User: The target is a gammaproteobacterial response regulator, possibly a single domain of it: MKKILIIEDDDFKAQSLRDVFSTQSHDYHVTHVGALSEAISEINENEYFLILVDMAIPSHPSKVGGGSPISLLTGGIDILLELQYLGRSDPCIVVTQYPDIEISQGFYGLDEAPAVLNSELGCSVLACIKYDDENNEWEKQLSEILIKL

The starting minibinder is: MSSDRWEIESVEEDGNGVAVVEIYVKVTPEEFLRVLFAVKDAVRGVPDAFVMVSPAPGGYRRLNIFVDDSTEEEALRLARRVLREVL

Predicted structure:
Amino acid sequence: MKKILIIEDDDFKAQSLRDVFSTQSHDYHVTHVGALSEAISEINENEYFLILVDMAIPSHPSKVGGGSPISLLTGGIDILLELQYLGRSDPCIVVTQYPDIEISQGFYGLDEAPAVLNSELGCSVLACIKYDDENNEWEKQLSEILIKL
Amino acid sequence: MSSDRWEIESVEEDGNGVAVVEIYVKVTPEEFLRVLFAVKDAVRGVPDAFVMVSPAPGGYRRLNIFVDDSTEEEALRLARRVLREVL
């Protein structure tokens, strides 16, 4: 049983990501959370074969009043930082709808973002993939990385 | 070590009993990680506290500590202690 964590607050996108693992012939167990606080709890309690991280996630589930604008933009980085803080090496892939990622006051394309996450924050990711409802390129990229794991 | 390199403020609550302590530091990436991890260590015993990182203007790096209103002063004291010890 290979444990997968999907961190994504958009239910449609989360289902699209989940479907990748249900159509594979491997024994995957998928856990899905939609907020930073839930993700931090999961990471502290479990180790994962792969973690899929969206950058734009809320700090808490929707019942918390008035979400912080800060958590909406770069919350995914805090997940990567928590893993580093815990001394973990769980493989991570960033899956985002945006063409770039804001890191330390700069904006970086998805091809260069993994190196910048490492040099600026010490975080390691396998890739940053652009999600798009209108094509399956992200699905191919994700599947290719899965084969190599 | 001086306030020249850092600033701490308490940001307005969103009306649900949550206080936010914002820490601004003008430091290297390595120093920032040391501050961040020391803050995470310091708040692990504080109920419902969590720490996050956010972009900041003017060459600063920023982290936030979210806590209950009742523990805001404790969070401020912890933040000041960490900054003095690490920087």
């Amino acid at each position: 049983m290979k444990k997968i964590l999907i961190i994504e607050d958009d239910d449609f996108k989360a289902q699209s990501l989940r479907d990748v693992f249900s159509t594979q012939s491997h024994d995957y167990h998928v856990t899905h959370v939609g907020a930073l606080s839930e993700a931090i709890s999961e990471i502290n309690e479990n180790e994962y074969f792969l973690i899929l991280v969206d950058m734009a996630i809320p700090s808490h589930p929707s019942k918390v009043g008035g979400g912080s604008p800060i958590s909406l933009l770069t919350g995914g980085i805090d997940i990567l930082l928590e893993l580093q803080y815990l001394g973990r090496s769980d493989p991570c892939i960033v899956v985002t709808q945006y063409p770039d990622i804001e890191i330390s006051q700069g904006f970086y394309g998805l091809d260069e973002a993994p190196a910048v996450l490492n040099s600026e924050l010490g975080c390691s990711v396998l890739a940053c993939i652009k999600y798009d409802d209108e094509n399956n390129e992200w699905e191919k990229q994700l599947s290719e990385i899965l084969i190599k794991l | 070590m001086s306030s020249d390199r850092w600033e701490i403020e308490s940001v307005e609550e969103d009306g649900n009993g949550v206080a936010v302590v914002e820490i601004y530091v003008k430091v290297t990436p390595e120093e920032f990680l040391r501050v961040l991890f020391a803050v995470k260590d310091a708040v692990r015993g504080v109920p419902d506290a969590f720490v996050m990182v956010s972009p900041a203007p003017g060459g600063y790096r920023r982290l936030n500590i979210f806590v209950d209103d009742s523990t805001e002063e404790e969070a401020l004291r912890l933040a000041r202690r960490v900054l003095r010890e690490v920087l």

Where do they meet?

Reply: The binder's first helix lies against target L81, E82, Q84, Y85 and L121. Its third strand meets target L36, H60, D78 and E102, and its fourth reaches target S104, Q105 and E120. All structures and outcomes here are computed, so experiments might show something different.

User: If V to F at position 20 and F to R at position 37 were the only differences, would binding remain the same?

Reply: Yes, predicted binding is about the same, so the start remains the working design. Binder F20, in the second strand, gains contact with target I70. In the helix, R37 loses the old ring's packing on target Q84 but still lies against Y85 and hydrogen-bonds to its backbone. The binder shifts toward the target's K63–G67 loop and away from Q105 and E120.

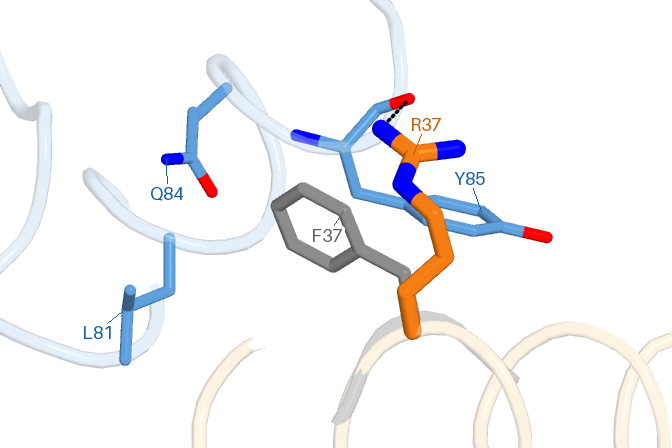
F to R at position 37 (old side chain gray, new orange), with target L81, Q84 and Y85 in blue. Dashes in these pictures mark polar contacts in a single prediction; some don't hold up in repeat predictions, and the text doesn't count them.

User: Do K to R at position 40 and D to I at position 41 weaken or strengthen binding?

Reply: They weaken predicted binding. Binder R40 keeps the salt bridge to target E82 and adds one to D78, but stops packing on Y85. Binder I41 cannot form aspartate's hydrogen bond to that tyrosine. The looser hold there may outweigh the added charge pair.

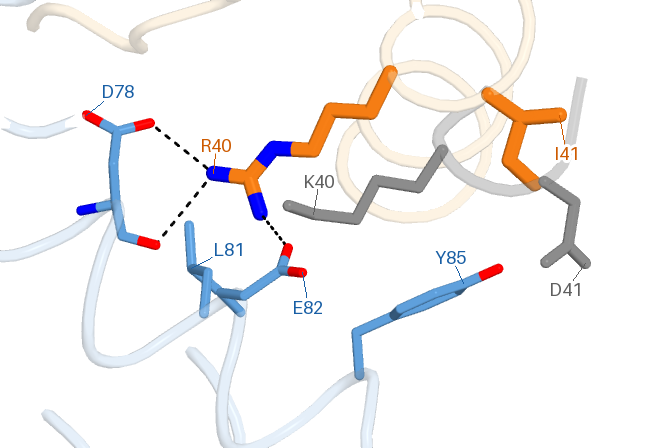
K to R at position 40 and D to I at position 41, with target D78, L81, E82 and Y85.

User: Would I regret ordering L to A at position 33 with R to F at position 44?

Reply: Probably; modelled binding gets much worse. Both sit in the binder's first helix. Alanine cannot reach target L121 as leucine does, and phenylalanine loses arginine's slight touch on target Y85. Lost hydrophobic packing is a plausible cause, though neither edit is isolated.

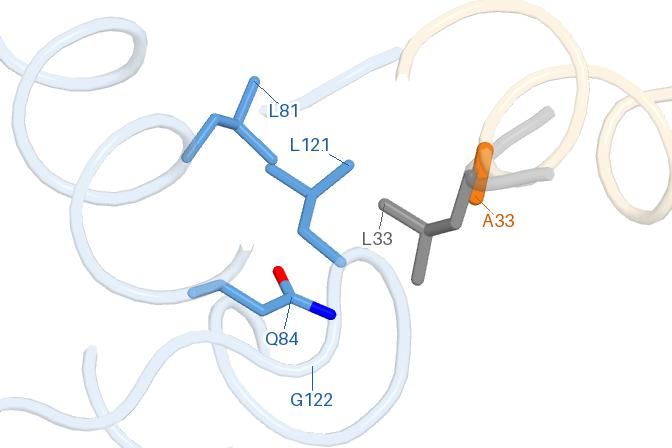
L to A at position 33, with target L81, Q84, L121 and G122.

User: With only L to A at position 36 and F to Y at position 37, would binding stay the same?

Reply: No, it is predicted to fall sharply. Binder A36 loses leucine's packing on target L81, while binder Y37 rests on target Q84 and Y85 as phenylalanine does. This design alone cannot separate the smaller side chain from the added hydroxyl.

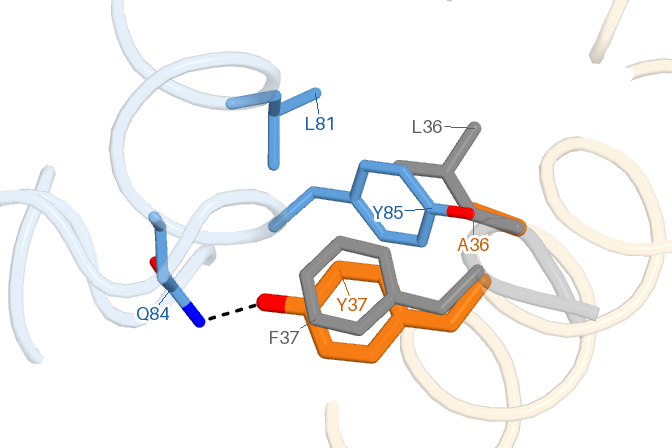
L to A at position 36 and F to Y at position 37, with target L81, Q84 and Y85.

User: Do N to F at position 16 and K to M at position 40 weaken or strengthen binding?

Reply: They greatly weaken computed binding. Binder F16, in a loop, gains contact with target G67. Binder M40 still packs on target Y85 but has no charge to pair with E82. That loss may matter even though binder R44 takes up a bridge to the same glutamate, but the loop edit could also contribute.

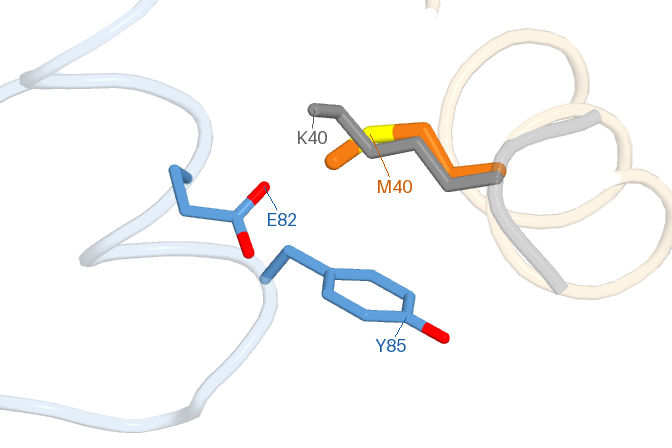
K to M at position 40, with target E82 and Y85.

User: Is F to M at position 37 with D to K at position 41 an order I'd regret?

Reply: Probably; expected binding gets worse. Both new side chains touch target Y85, but the hydrogen bond to it and the packing on target Q84 disappear as the binder shifts. Simply touching the tyrosine seems insufficient.

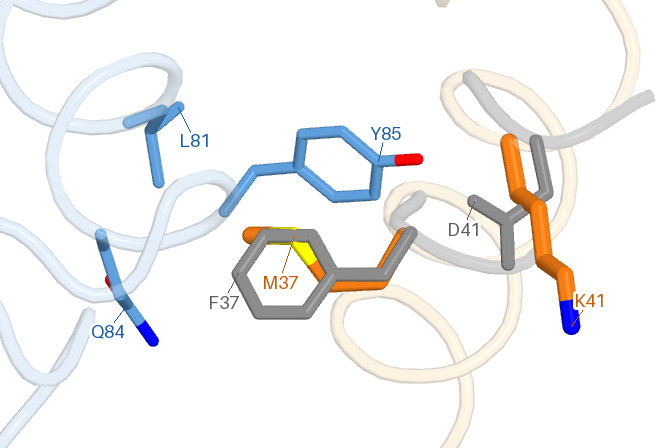
F to M at position 37 and D to K at position 41, with target L81, Q84 and Y85.

User: If D to L at position 41 were the only difference, would binding hold?

Reply: No, predicted binding decreases. Leucine only grazes target Y85 and its side chain cannot hydrogen-bond, which suggests that aspartate's polar contact is useful.

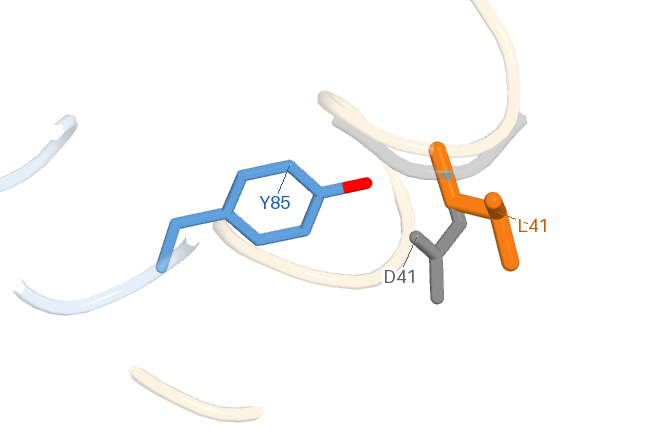
D to L at position 41, with target Y85.

User: Do L to F at position 33 and L to I at position 36 weaken or strengthen binding?

Reply: Neither; modelled binding is roughly steady, and the working design stays. Binder F33 preserves the hydrophobic contact with target L121. Binder I36 loses target L81, perhaps offset by new contacts with target H60, G66 and G67.

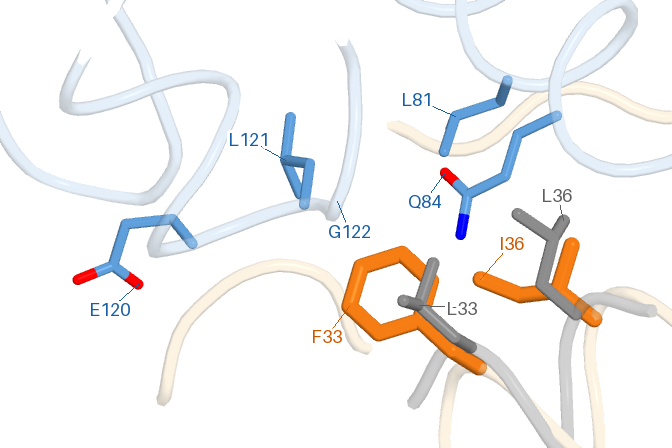
L to F at position 33 and L to I at position 36, with target L81, Q84, E120, L121 and G122.

User: Would I regret F to L at position 37 with R to A at position 44?

Reply: Probably; predicted binding is far worse. The edits remove the ring lying on target Q84 and Y85 and the arginine brushing that tyrosine. The binder cannot be placed reliably, so there are no new contacts to explain the drop.

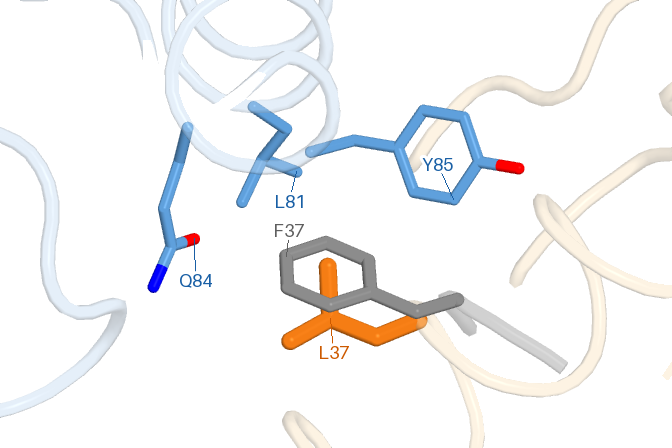
F to L at position 37, with target L81, Q84 and Y85.

User: Would binding remain the same with F to K at position 50 and P to R at position 55?

Reply: Yes, computed binding is about level, and neither edit is kept. In the third strand, binder position 50 trades target L36 and H60 for S37 and I40. Binder R55 keeps proline's contact with target E102, adds a salt bridge to it and touches target L73. Lost packing on target L81 may cancel those gains.

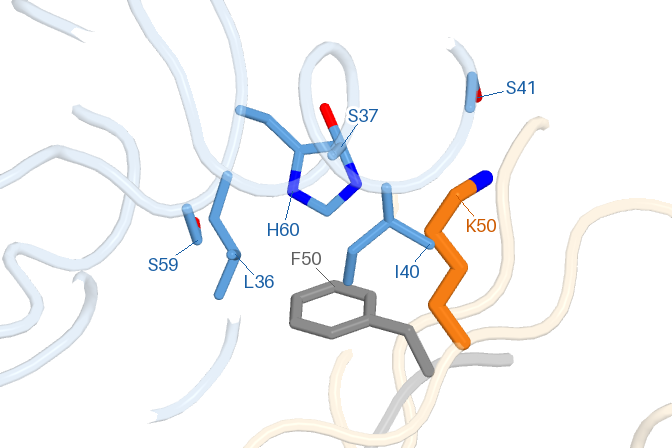
F to K at position 50, with target L36, S37, I40 and H60.

User: Does D to I at position 41 alone weaken or strengthen binding?

Reply: It weakens predicted binding severely. Isoleucine packs on target Y85 without hydrogen-bonding, again suggesting a preference for a polar partner. The drop is larger than when binder R40 accompanies it, so that arginine may soften the loss.

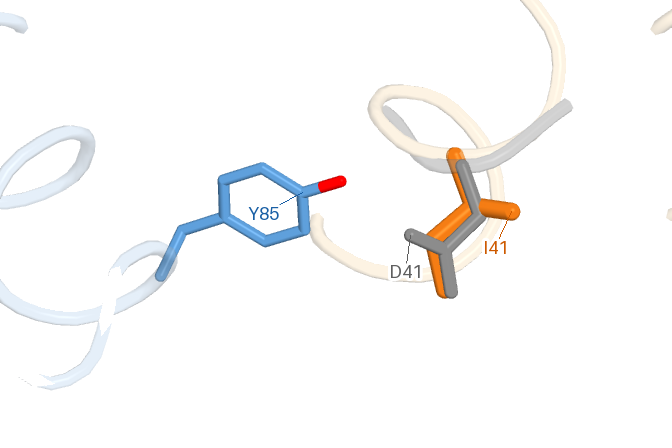
D to I at position 41, with target Y85.

User: Is L to A at position 36 alone something I'd regret ordering?

Reply: Not really; expected binding is essentially unchanged, and the working design stays. Binder A36 loses target L81, while binder N16 gains target K63 and G67. This implicates F to Y at position 37, alone or in combination, in that earlier pair's drop, although the contacts do not show why.

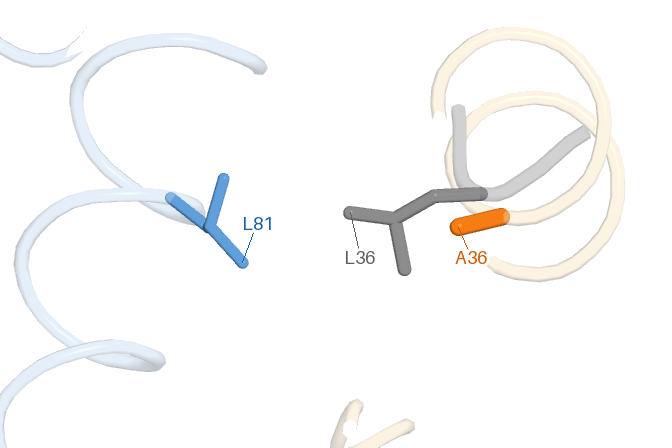
L to A at position 36, with target L81.

User: If V to K at position 51 and V to H at position 53 were the only differences, would binding hold?

Reply: No, modelled binding falls steeply. In the third strand, binder V53 packs on target L81 and makes a backbone hydrogen bond to D78, which binder V51 grazes. Neither replacement holds a contact, and the binder sits differently. Larger, polar side chains may fit poorly here.

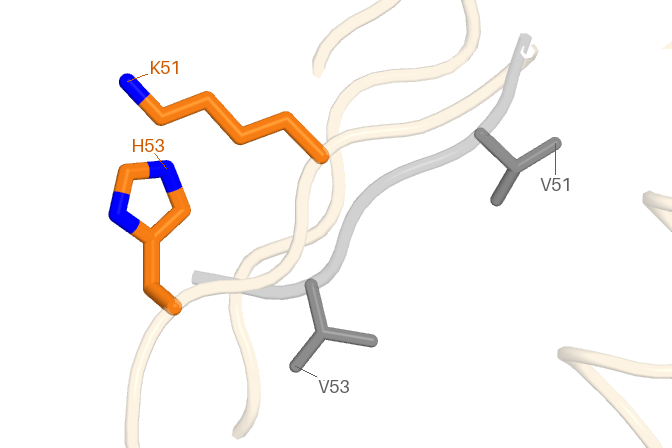
V to K at position 51 and V to H at position 53, with the old binder laid onto the new pose.

User: Do D to Y at position 41 and F to Y at position 50 weaken or strengthen binding?

Reply: Neither; predicted binding is about steady, so they are not carried forward. Binder Y41 has a backbone hydrogen bond to target Y85, possibly standing in for aspartate's bond. Binder Y50 exchanges target L36 and H60 for S37 and I40.

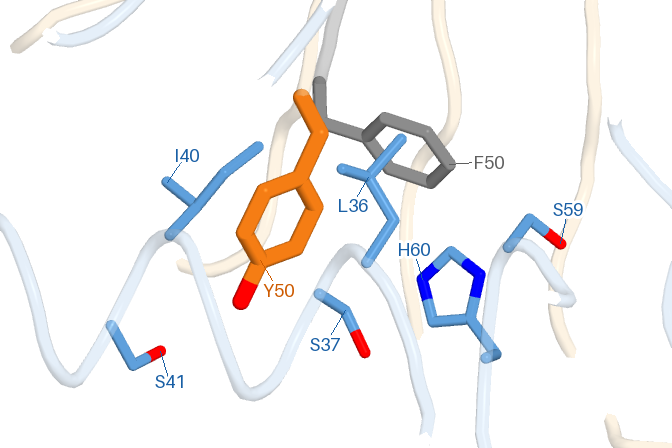
F to Y at position 50, with target L36, S37, I40 and H60.

User: Would I regret ordering F to L at position 50 with R to S at position 61?

Reply: No, predicted binding improves, and this becomes the working design. Binder L50 reaches target S37 and I40 while retaining H60. Binder S61, in the fourth strand, gives up arginine's hydrogen bond to target S104 and salt bridge to E120. The binder shifts, bringing its D14, G15 and N16 against target I70, G67 and K63. Leucine may fit its patch better than a ring, but either edit could be responsible.

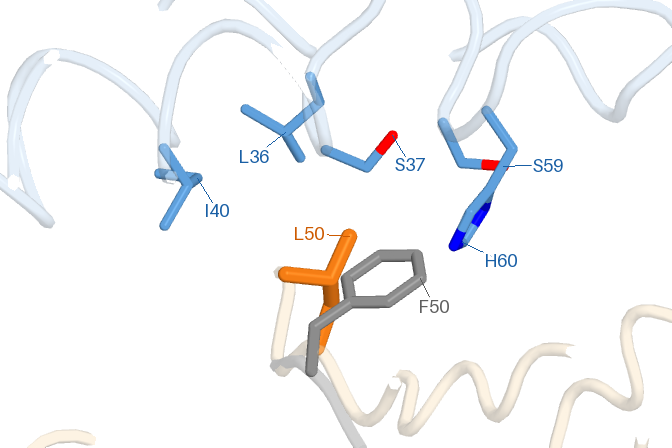
F to L at position 50, with target L36, S37, I40, S59 and H60.

User: If I add D to Q at position 14 and K to P at position 40, does binding remain the same?

Reply: No, computed binding drops greatly, and the binder's placement is uncertain. In the working design, D14 packs on target I70, and K40 engages target E82 and Y85. Proline removes the charge and may distort the helix, though the loop edit's share is unknown.

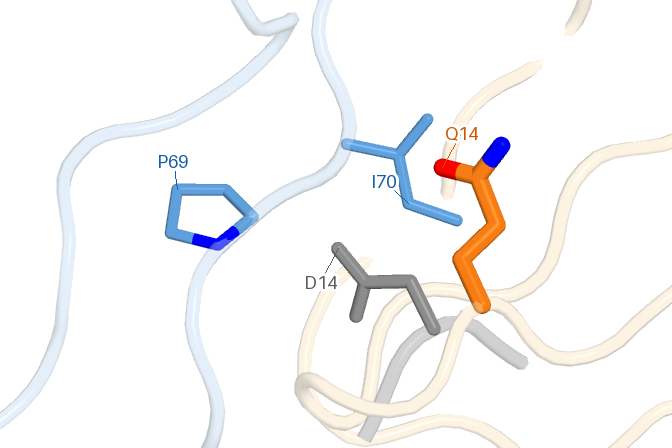
D to Q at position 14, with target P69 and I70.

User: Does M to E at position 52 weaken or strengthen binding?

Reply: It strengthens predicted binding and joins the working design. Methionine in this third-strand position touches target L36, S59, L72 and D78. Glutamate keeps the last two, putting its negative charge near target D78, which would normally be unfavorable. Binder F32 gains target L121 while some other packing is lost, so the contacts do not readily explain the improvement.

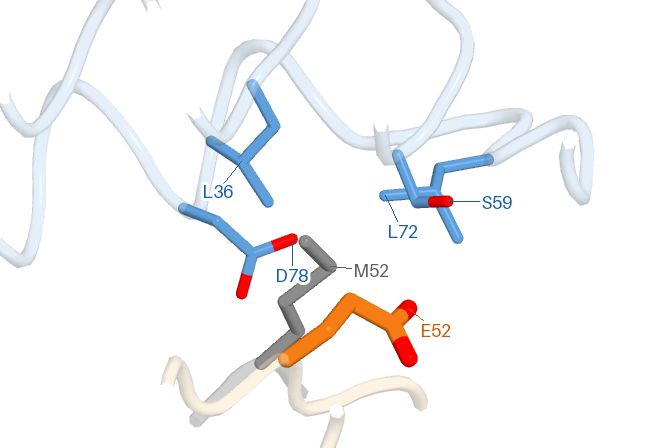
M to E at position 52, with target L36, S59, L72 and D78.

User: Would I regret S to A at position 61 with R to E at position 80?

Reply: No, modelled binding improves, and both enter the working design. Neither binder position, 61 in the fourth strand or 80 in the second helix, has a lasting target contact before or after. Some packing by binder L50 and P55 is lost, leaving the gain unexplained.

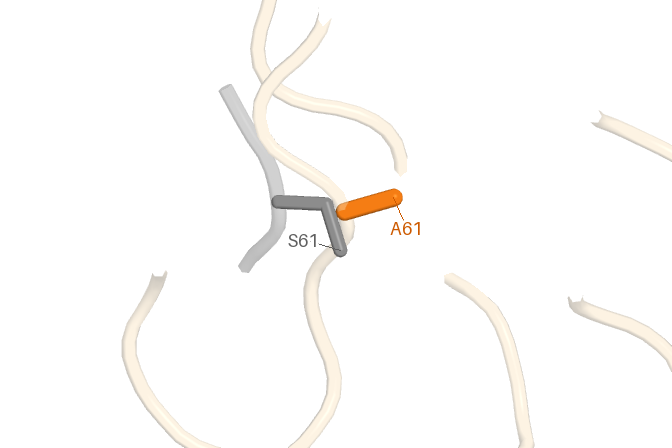
S to A at position 61 of the binder.

User: With F to I at position 32 and K to N at position 40, would binding stay the same?

Reply: No, it is predicted to decrease sharply. The edits remove the binder's ring on target L121 and its lysine on target E82 and Y85. Either loss could matter, but the new complex is too uncertain to interpret.

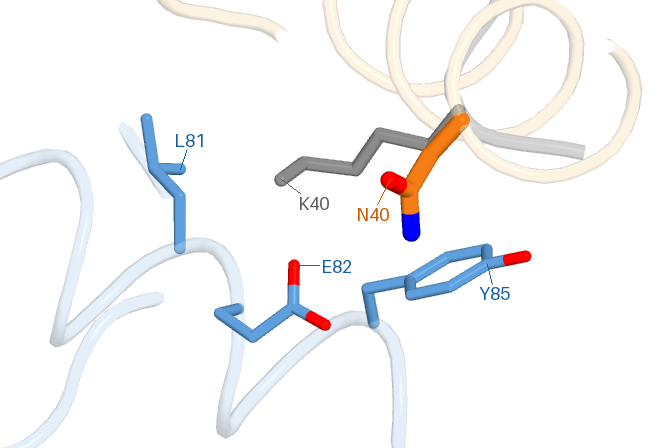
K to N at position 40, laid onto the earlier design's pose, with target L81, E82 and Y85.

User: Which design is best overall?

Reply: The working design, with L50, E52, A61 and E80, is predicted to bind far better than the start, with a confidently modelled interface: MSSDRWEIESVEEDGNGVAVVEIYVKVTPEEFLRVLFAVKDAVRGVPDALVEVSPAPGGYARLNIFVDDSTEEEALRLAERVLREVL

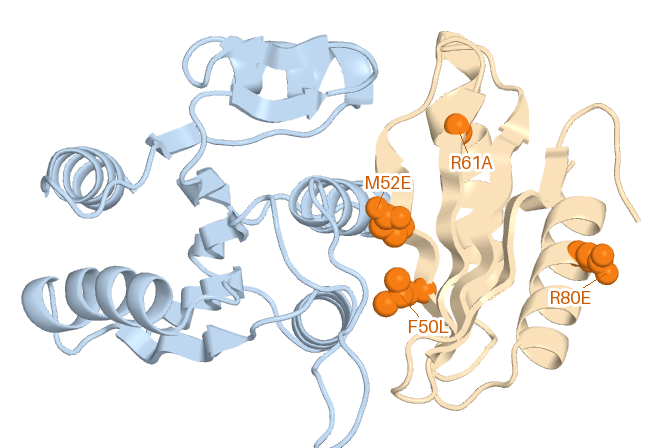
The final complex, with the target pale blue, the binder pale orange and side chains that differ from the start as orange spheres.

User: What does this target want from a binder?

Reply: The predictions favor a binder helix with a positive side chain at 40 for target E82, a hydrogen-bonding partner at 41 for target Y85, and phenylalanine at 37 across target Q84 and Y85, though arginine there is tolerated in one pairing. Bulky hydrophobic residues at binder 32 and 33 appear to suit target L121, while binder 36 is more forgiving.

In the binder's sheet, they favor L50 by target S37, E52 against target L36 and L72, and V53 with its backbone bond to target D78. Binder G15, N16, V18, V20, F66, D68 and D69 hold the target's S59–I70 loop, the last two pairing with its K63, although contacts with that loop also appear in poorer designs.

The predictions argue against leucine or isoleucine at binder 41. With less certainty, because the edits come in pairs, they also disfavor an uncharged residue at 40, alanine at 33, tyrosine, leucine or methionine at 37, and large polar side chains at 51 and 53.